The target was a protein annotated as uroporphyrin-III C-methyltransferase, with this sequence: MPNIELKRIYEEPQKTDGFRILVDKLWPRGIKKEDAAIDLWLKEIAPSDALRKWFDHDAQKWADFQKRYANELEEKNDLLDKIKEKAKEQKVTLLFASKETEHNNAVALLNILHHRTQ

The starting design was a helical minibinder of 67 residues: QSLEENFEELEKELQEVLENHEQTEQDAIDWALQVADDTGQKKYAPKYAKLGAKIFKETEKRKKAAQ

The predicted pose of the binder on its target:
């Protein structure tokens, strides 16, 4: 079972979060570096600028967004492996800033990680 | 809050982000555009985009001068 969970970075950090990875490309507004409690900022795994702007949080594009993001990640297996290997050692929490909690890059990333662990 | 006050706050916060974290020029532009959206000033998006790019370029010049 995946030892990977999702959390908005604006929620209070907890020790039960385990290893905390920020997966957004942009640094979250209003969060100081010393307060973020981020163990790893893996910004290179985030969707491309073009994909993010095309999606613009449009729920009608969600299925296509996930497909396009998965295609982008085909060349980034080293980054996916980094997350998977850490998750073998401890719980991993993927952090994101978006107020849209159901249709965002972190949810898509988790879905992609689940499909590729088959 | 006035457009000028938003721009002053944006400049301070984005400069801090760029000094502490690696970001591209497009990231800085997009960061500034998020401020416009968050503060209800999307109609000024072109001004915010120009400011983000300007802050990026000025920060990069300052980093080079300090080397």
């Amino acid at each position: 079972m995946p030892n990977i969970e999702l959390k908005r970075i604006y929620e209070e950090p907890q020790k039960t979060d385990g290893f905390r990875i920020l997966v957004d490309k942009l640094w979250p507004r209003g969060i100081k570096k010393e307060d973020a409690a981020i163990d790893l900022w893996l910004k290179e795994i985030a969707p491309s600028d073009a994909l993010r702007k095309w999606f613009d949080h449009d729920a009608q594009k969600w299925a296509d967004f996930q497909k396009r993001y998965a295609n982008e990640l085909e060349e980034k297996n080293d980054l996916l492996d980094k997350i998977k290997e850490k998750a073998k050692e401890q719980k991993v929490t993927l952090l994101f800033a978006s107020k849209e909690t159901e249709h965002n890059n972190a949810v898509a990333l988790l879905n992609i990680l689940h499909h590729r662990t088959q | 809050q006035s457009l000028e006050e938003n721009f002053e706050e944006l400049e301070k916060e984005l400069q801090e982000v760029l000094e502490n974290h690696e970001q591209t020029e497009q990231d800085a532009i997009d960061w500034a555009l998020q401020v416009a959206d968050d503060t209800g000033q999307k109609k000024y998006a072109p001004k915010y985009a120009k400011l983000g790019a300007k802050i990026f370029k000025e920060t990069e010049k300052r980093k080079k001068a300090a080397q």

The site centered on a target loop running from Lys25 to Lys32, which presented Leu26, Trp27 and Arg29. Target Lys33, Trp41 and Lys43 lay near the loop joining the binder's first two helices, while a helical stretch bearing Asp49, Arg52 and Lys53 faced the binder's second helix. The surface thus combined aromatic rings with many positive charges. All structures here were generated by models, and all effects on binding were predicted from them rather than measured.

The first mutant carried Gln23→Glu in the binder's connecting loop, where glutamine had hydrogen-bonded to the backbone of target Lys25 and Trp27. The mutation was predicted to be neutral. Glu23 rested against target Trp41 and formed a salt bridge with Lys43, while binder Asp38 lost its bridge to target Arg29. Gains and losses apparently balanced, and the starting design remained the current lead.

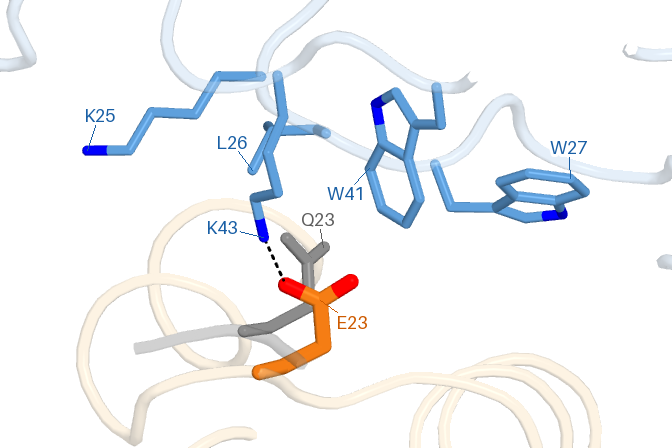
Gln23→Glu near target Lys25, Trp27, Trp41 and Lys43, with the old side chain in gray, the new one in orange and target residues in blue. Dashes in these pictures mark polar contacts in a single prediction; only those that persist from model to model count as bonds in the text.

Glu13→Arg reversed a charge in the first helix, where glutamate had hydrogen-bonded to the backbone of target Gly30. Predicted binding was much weaker, and the mutation was dropped. The mutant could not be placed reliably on the target, but repulsion between the new arginine and nearby target Arg29 was a plausible cause.

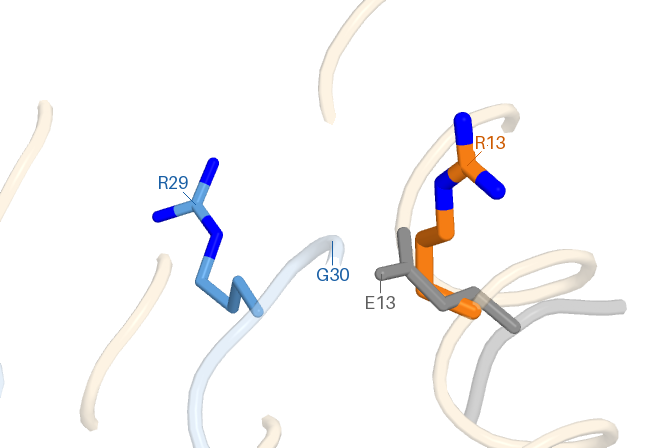
Glu13→Arg beside target Arg29 and Gly30.

In Glu16→Tyr/His21→Phe, the first-helix glutamate had made no lasting contact, whereas the loop histidine had lain against target Trp27, Lys33 and Trp41. The pair was expected to enhance affinity and became the current lead. Tyr16 reached target Lys32 and hydrogen-bonded to the backbone of Lys33, and Phe21 kept the histidine's neighbors, although binder Gln23 and Asp27 lost contacts. Either the added reach of tyrosine or a less polar ring beside the tryptophans could have supplied the gain.

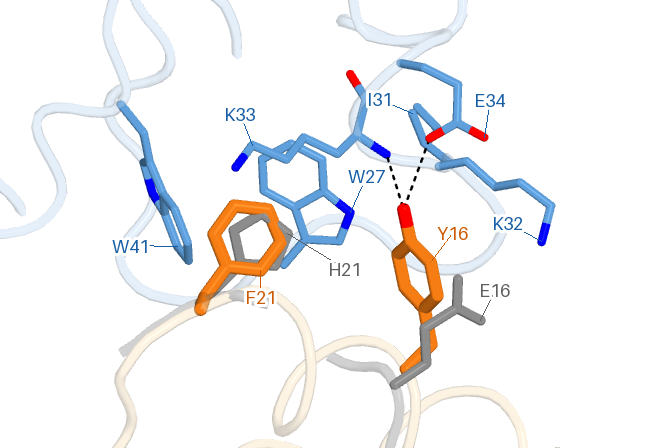
Glu16→Tyr/His21→Phe with target Trp27, Lys32, Lys33 and Trp41.

Val35→Ala/Lys61→Ala shortened a second-helix residue that touched target Arg29 and a third-helix residue with no stable target partner. Predicted affinity increased, and both mutations were carried forward. Ala35 still touched Arg29, Ala61 stayed out of contact, and binder Asp38 gained a salt bridge to Arg29. The smaller residue at 35 may have given the arginine room to pair with the acid, though a contribution from Ala61 could not be excluded.

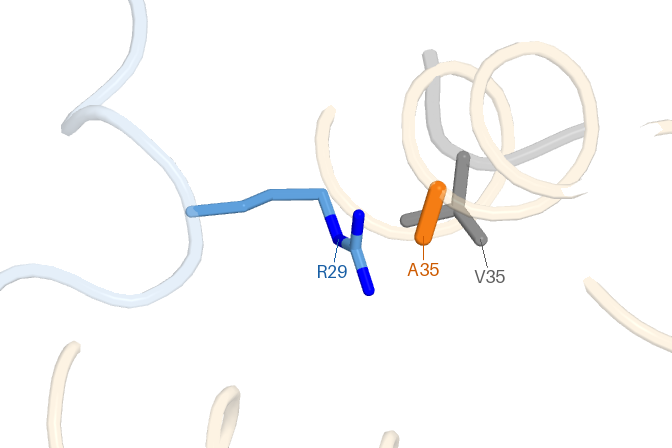
Val35→Ala next to target Arg29.

Phe21→Pro/Gln23→Tyr altered the connecting loop, where phenylalanine sat against target Trp27, Lys33 and Trp41 and glutamine now only grazed Trp41 and Lys43. The calculation strongly disfavored this mutant. Tyr23 contacted target Trp41 and hydrogen-bonded to the Trp27 backbone, but Pro21 had no persistent partner. The new contacts probably could not replace the phenyl ring, and proline may also have distorted the loop. Neither mutation was kept.

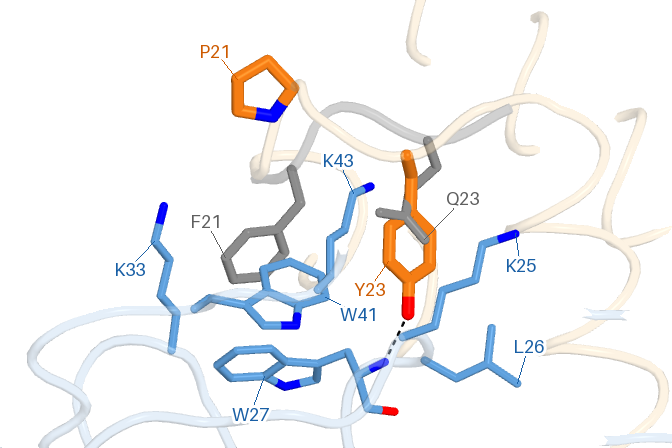
Phe21→Pro/Gln23→Tyr among target Trp27, Lys33, Trp41 and Lys43.

Ala35→Gln put a longer, polar side chain where the binder's methyl group had met target Arg29. It was expected to reduce affinity sharply, so alanine stayed. Gln35 still touched Arg29, but the salt bridge that binder Glu13 made with that arginine in the current lead disappeared. Together with the earlier valine replacement, this suggested that bulk at 35 interfered with the arginine's pairing to nearby acids.

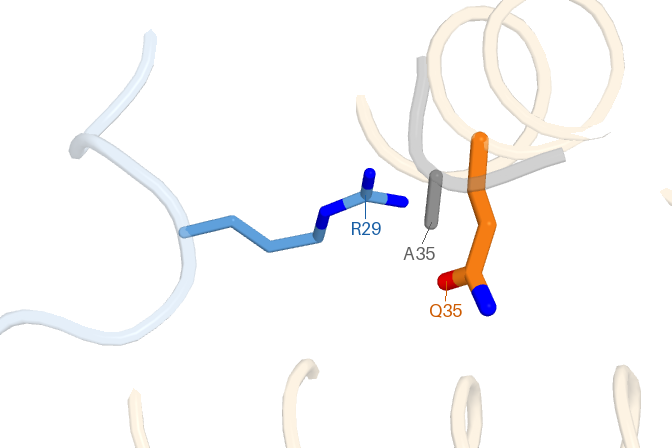
Ala35→Gln alongside target Arg29.

The next mutation, Asp38→Arg, replaced a second-helix acid that both leaned on target Arg29 and formed a salt bridge with it. Predicted affinity decreased steeply, and aspartate was retained. Arg38 lay close to target Arg29 and Lys99, so an attraction had most likely become a repulsion among positive charges.

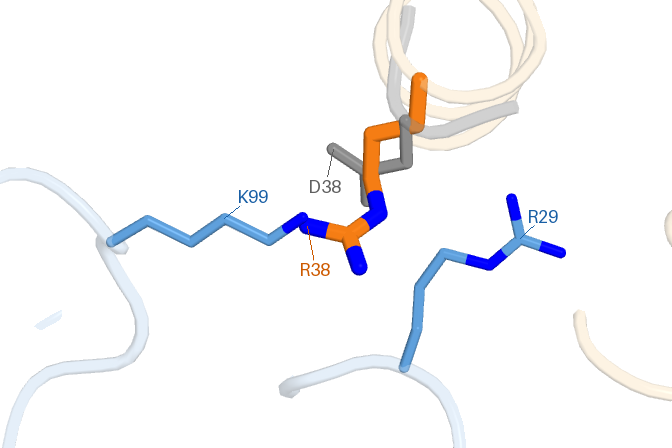
Asp38→Arg with target Arg29 and Lys99.

Asn20→Gln/Phe21→Tyr made two conservative substitutions, at a first-helix asparagine that brushed target Lys33 and at the loop ring contacting Trp27, Lys33 and Trp41. The combination was predicted to be strongly deleterious and was set aside. Both new residues kept their predecessors' partners; elsewhere, binder Tyr16 left target Lys32, while Glu13 and Asp27 gained contacts. These shifts did not clearly explain so large a penalty. A hydroxyl may have been poorly accommodated beside the tryptophans, but its effect was not isolated.

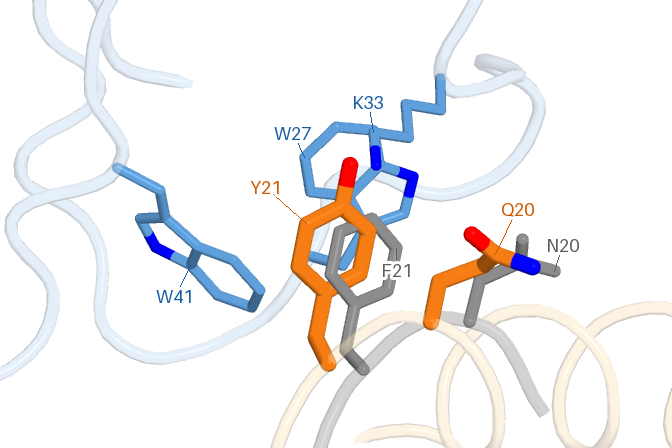
Asn20→Gln/Phe21→Tyr near target Trp27, Lys33 and Trp41.

Trp31→Tyr changed a second-helix residue that had hydrogen-bonded to the backbone of target Trp27 and lain along Arg29. Predicted binding was stronger, making this mutant the current lead. Tyr31 kept the arginine contact without the hydrogen bond, and binder Glu13 now also pressed against Arg29. Aromatic rings generally pair well with arginine, and the smaller ring perhaps preserved that benefit while letting the glutamate approach.

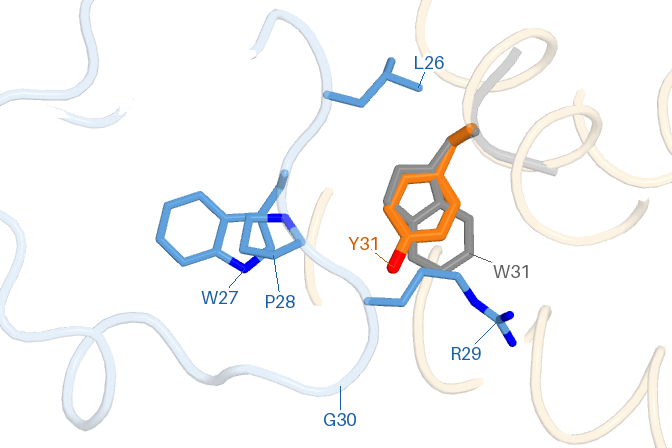
Trp31→Tyr beside the target loop from Leu26 to Gly30.

Gln23→Thr returned to the loop residue that had only glancing contact with target Trp41 and Lys43. This mutation was predicted to be beneficial and joined the current lead. Thr23 itself made no sustained contact, but binder Asp27 settled against target Leu26, also coming near the like-charged Asp49. Any benefit was therefore probably indirect, with the short, branched threonine adjusting the loop and the start of the second helix.

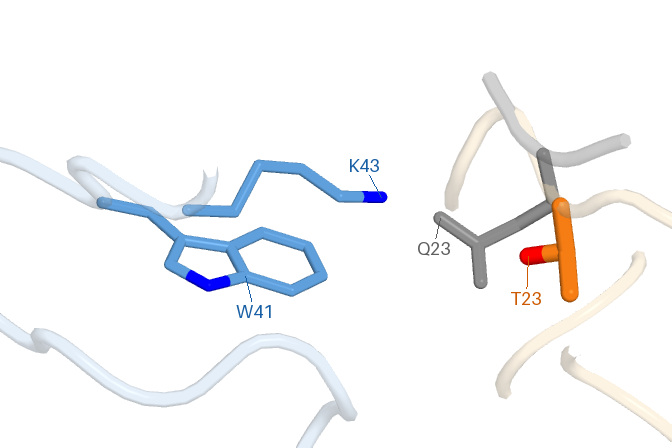
Gln23→Thr with target Trp41 and Lys43.

Phe21→Tyr/Asp38→Val modified the ring adjoining target Trp27, Lys33 and Trp41, along with the acid paired with target Arg29. A large decrease in affinity was predicted, and the current lead stood. No dependable model of the complex emerged. Valine could not have supplied the salt bridge, and Tyr21 had already appeared in a disfavored pair, so either or both may have been responsible.

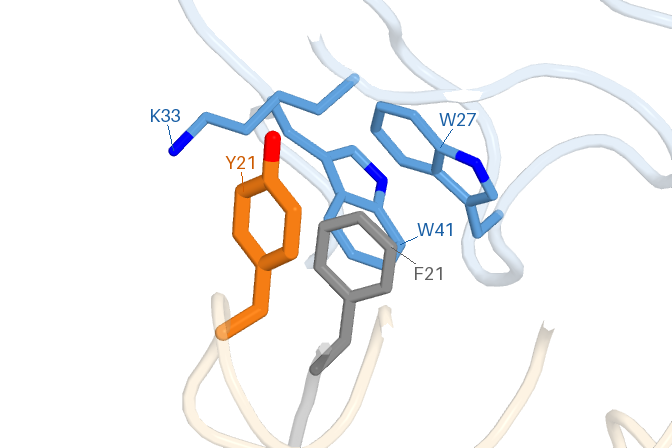
Phe21→Tyr among target Trp27, Lys33 and Trp41.

Asp30→Trp/Asp38→Gln replaced two acids on the second helix. Asp30 had touched target Leu26 and formed salt bridges with Arg52 and Lys53, despite lying near Asp49, and Asp38 had paired with target Arg29. Predicted binding was weaker, and neither mutation was adopted. Trp30 lay against target Asp49 and Lys53, while Gln38 only skimmed Arg29 and Lys99. A larger contact surface seemingly did not make up for the lost charge pairing.

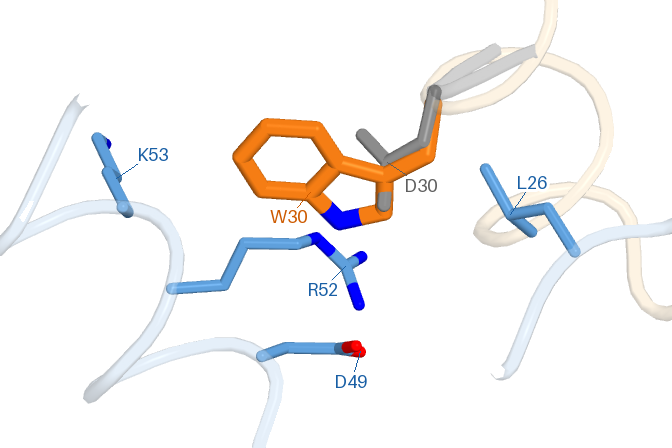
Asp30→Trp facing target Leu26, Asp49, Arg52 and Lys53.

Tyr16→Thr exchanged the first-helix ring that rested on target Lys32 and hydrogen-bonded to the Lys33 backbone. It was expected to reduce affinity, and tyrosine was kept. Thr16 made no regular contact with the target; binder Asn20 moved against Lys33, and Glu13 lost its close fit with Arg29. Threonine was presumably too short, which supported a contribution from Tyr16 in the earlier double mutant.

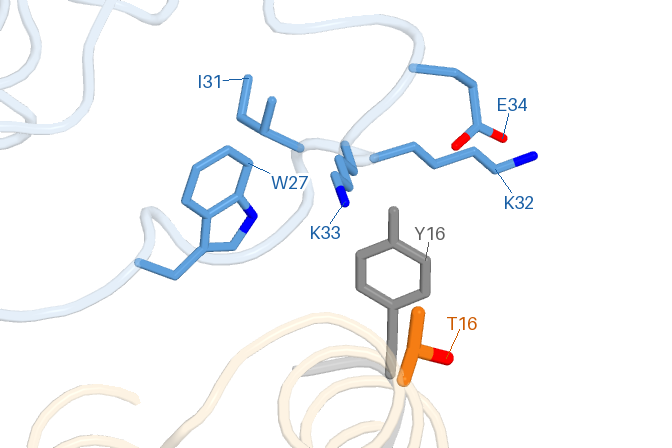
Tyr16→Thr near target Trp27, Lys32, Lys33 and Glu34.

Phe21→Ala/Tyr31→Ser substituted small residues for the ring beside target Trp27, Lys33 and Trp41 and the ring beside target Arg29. The mutant was heavily disfavored by the calculation and was discarded. Its position on the target was too uncertain to assign contacts. Removing both rings probably stripped away much of the interface packing, although their separate shares remained unknown.

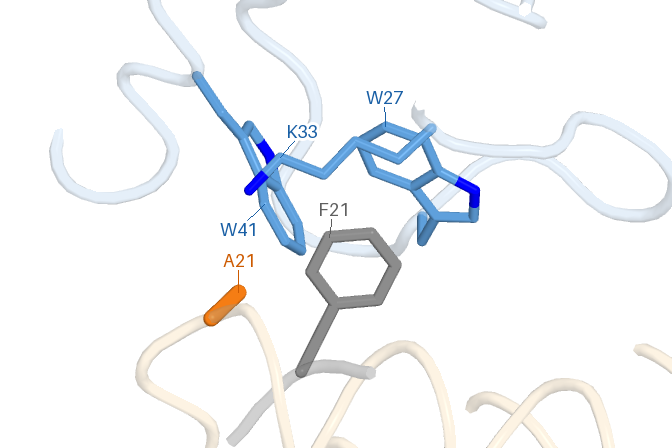
Phe21→Ala with target Trp27, Lys33 and Trp41.

Asn20→Trp introduced a large ring at the end of the first helix, where asparagine had scarcely reached target Lys33. Predicted affinity decreased, leaving the current lead unchanged. Trp20 found no stable partner, and the contacts offered no clear reason for the decline.

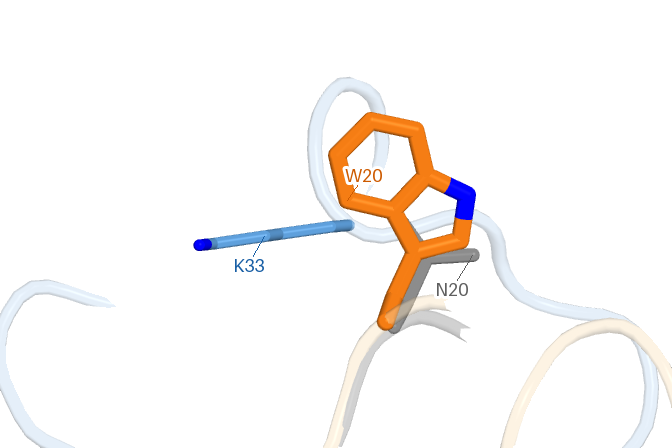
Asn20→Trp next to target Lys33.

Glu13→Tyr replaced the first-helix acid that now lay against target Arg29 and formed a salt bridge with it. The mutation was predicted to be deleterious and was not retained. Tyr13 still touched Arg29, and both it and binder Tyr31 hydrogen-bonded to the target Trp27 backbone. Target Lys25 also switched partners from binder Asp27 to Asp30. As with the earlier arginine substitution, the result suggested that negative charge mattered at 13, here more than added hydrogen bonds.

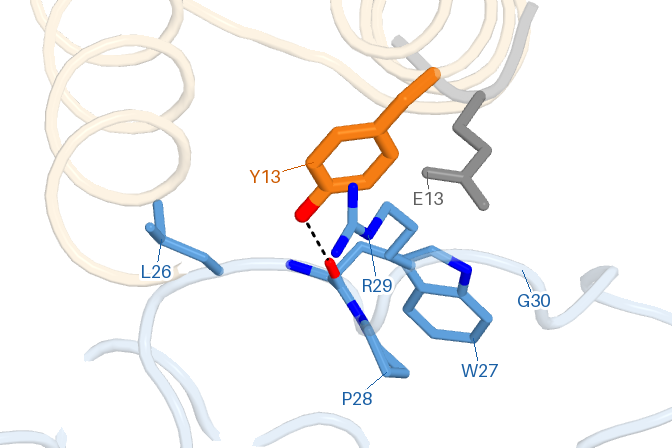
Glu13→Tyr along the target loop from Leu26 to Gly30.

Phe21→Glu/Asp30→Tyr placed an acid where the ring had met target Trp27, Lys33 and Trp41, and a ring where the acid had touched target Leu26 and paired with Arg52 and Lys53. Predicted binding was far weaker, and the pair was rejected. Glu21 kept contact with Trp41 and bridged to target Lys43 but lost Trp27 and Lys33. Tyr30 touched Arg52 and Lys53 without salt bridges. Each patch had plausibly lost its preferred chemistry, though the two effects could not be separated.

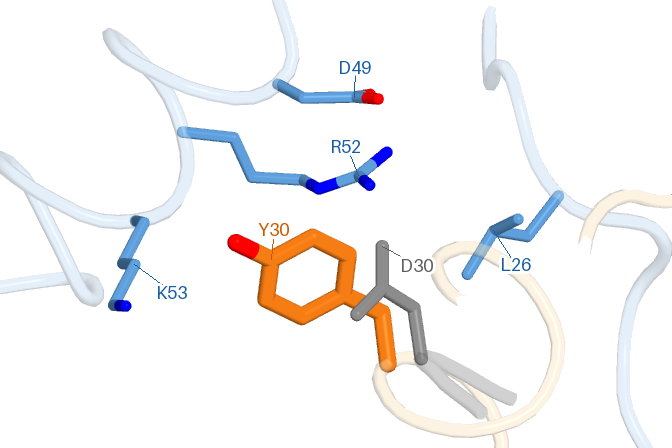
Asp30→Tyr facing target Leu26, Asp49, Arg52 and Lys53.

The best design overall was the lead established by Gln23→Thr, carrying Glu16→Tyr/His21→Phe/Gln23→Thr/Trp31→Tyr/Val35→Ala/Lys61→Ala. Its predicted binding was much stronger than that of the starting design, and its interface was modeled with confidence. Its sequence was: QSLEENFEELEKELQYVLENFETTEQDAIDYALQAADDTGQKKYAPKYAKLGAKIFKETEARKKAAQ

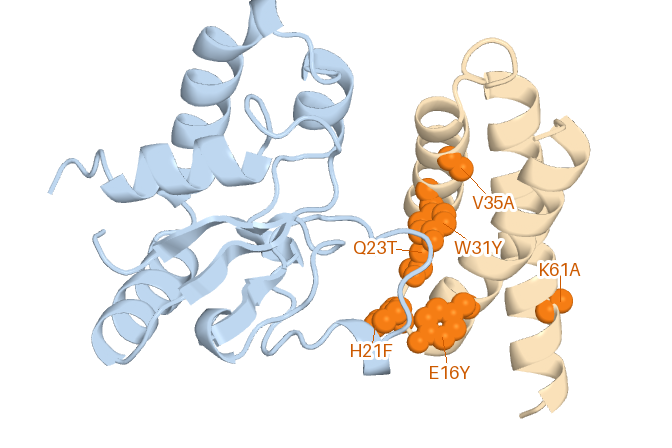
The whole final complex, with the target in pale blue, the binder in pale orange and side chains that differ from the start as orange spheres.

Against this target, the predictions favored aromatic packing supported by well-placed acids. Binder Phe21 and Val17 covered target Trp27, with the phenylalanine also meeting Lys33 and Trp41, while binder Tyr16 extended the interface to target Lys32 and the Lys33 backbone. Around target Arg29, the preferred binder arrangement was acids at 13 and 38, tyrosine rather than tryptophan at 31, and a small residue at 35. Binder Asp27 and Asp30 complemented target Lys25, Arg52 and Lys53, and binder Lys42 paired with target Asp56, although none of these was mutated alone. Threonine was favored at binder position 23 even without a direct contact.

The predictions argued against positive charge at binder positions 13 and 38, tyrosine at 13, a short side chain at 16, tryptophan at 20 and a long side chain at 35. Every mutant that gave up Phe21 or Asp30 was also disfavored, though each carried a second mutation. Adding contacts was not enough in itself: the favored designs kept a nonpolar ring against the target's tryptophans and negative charge beside its arginines.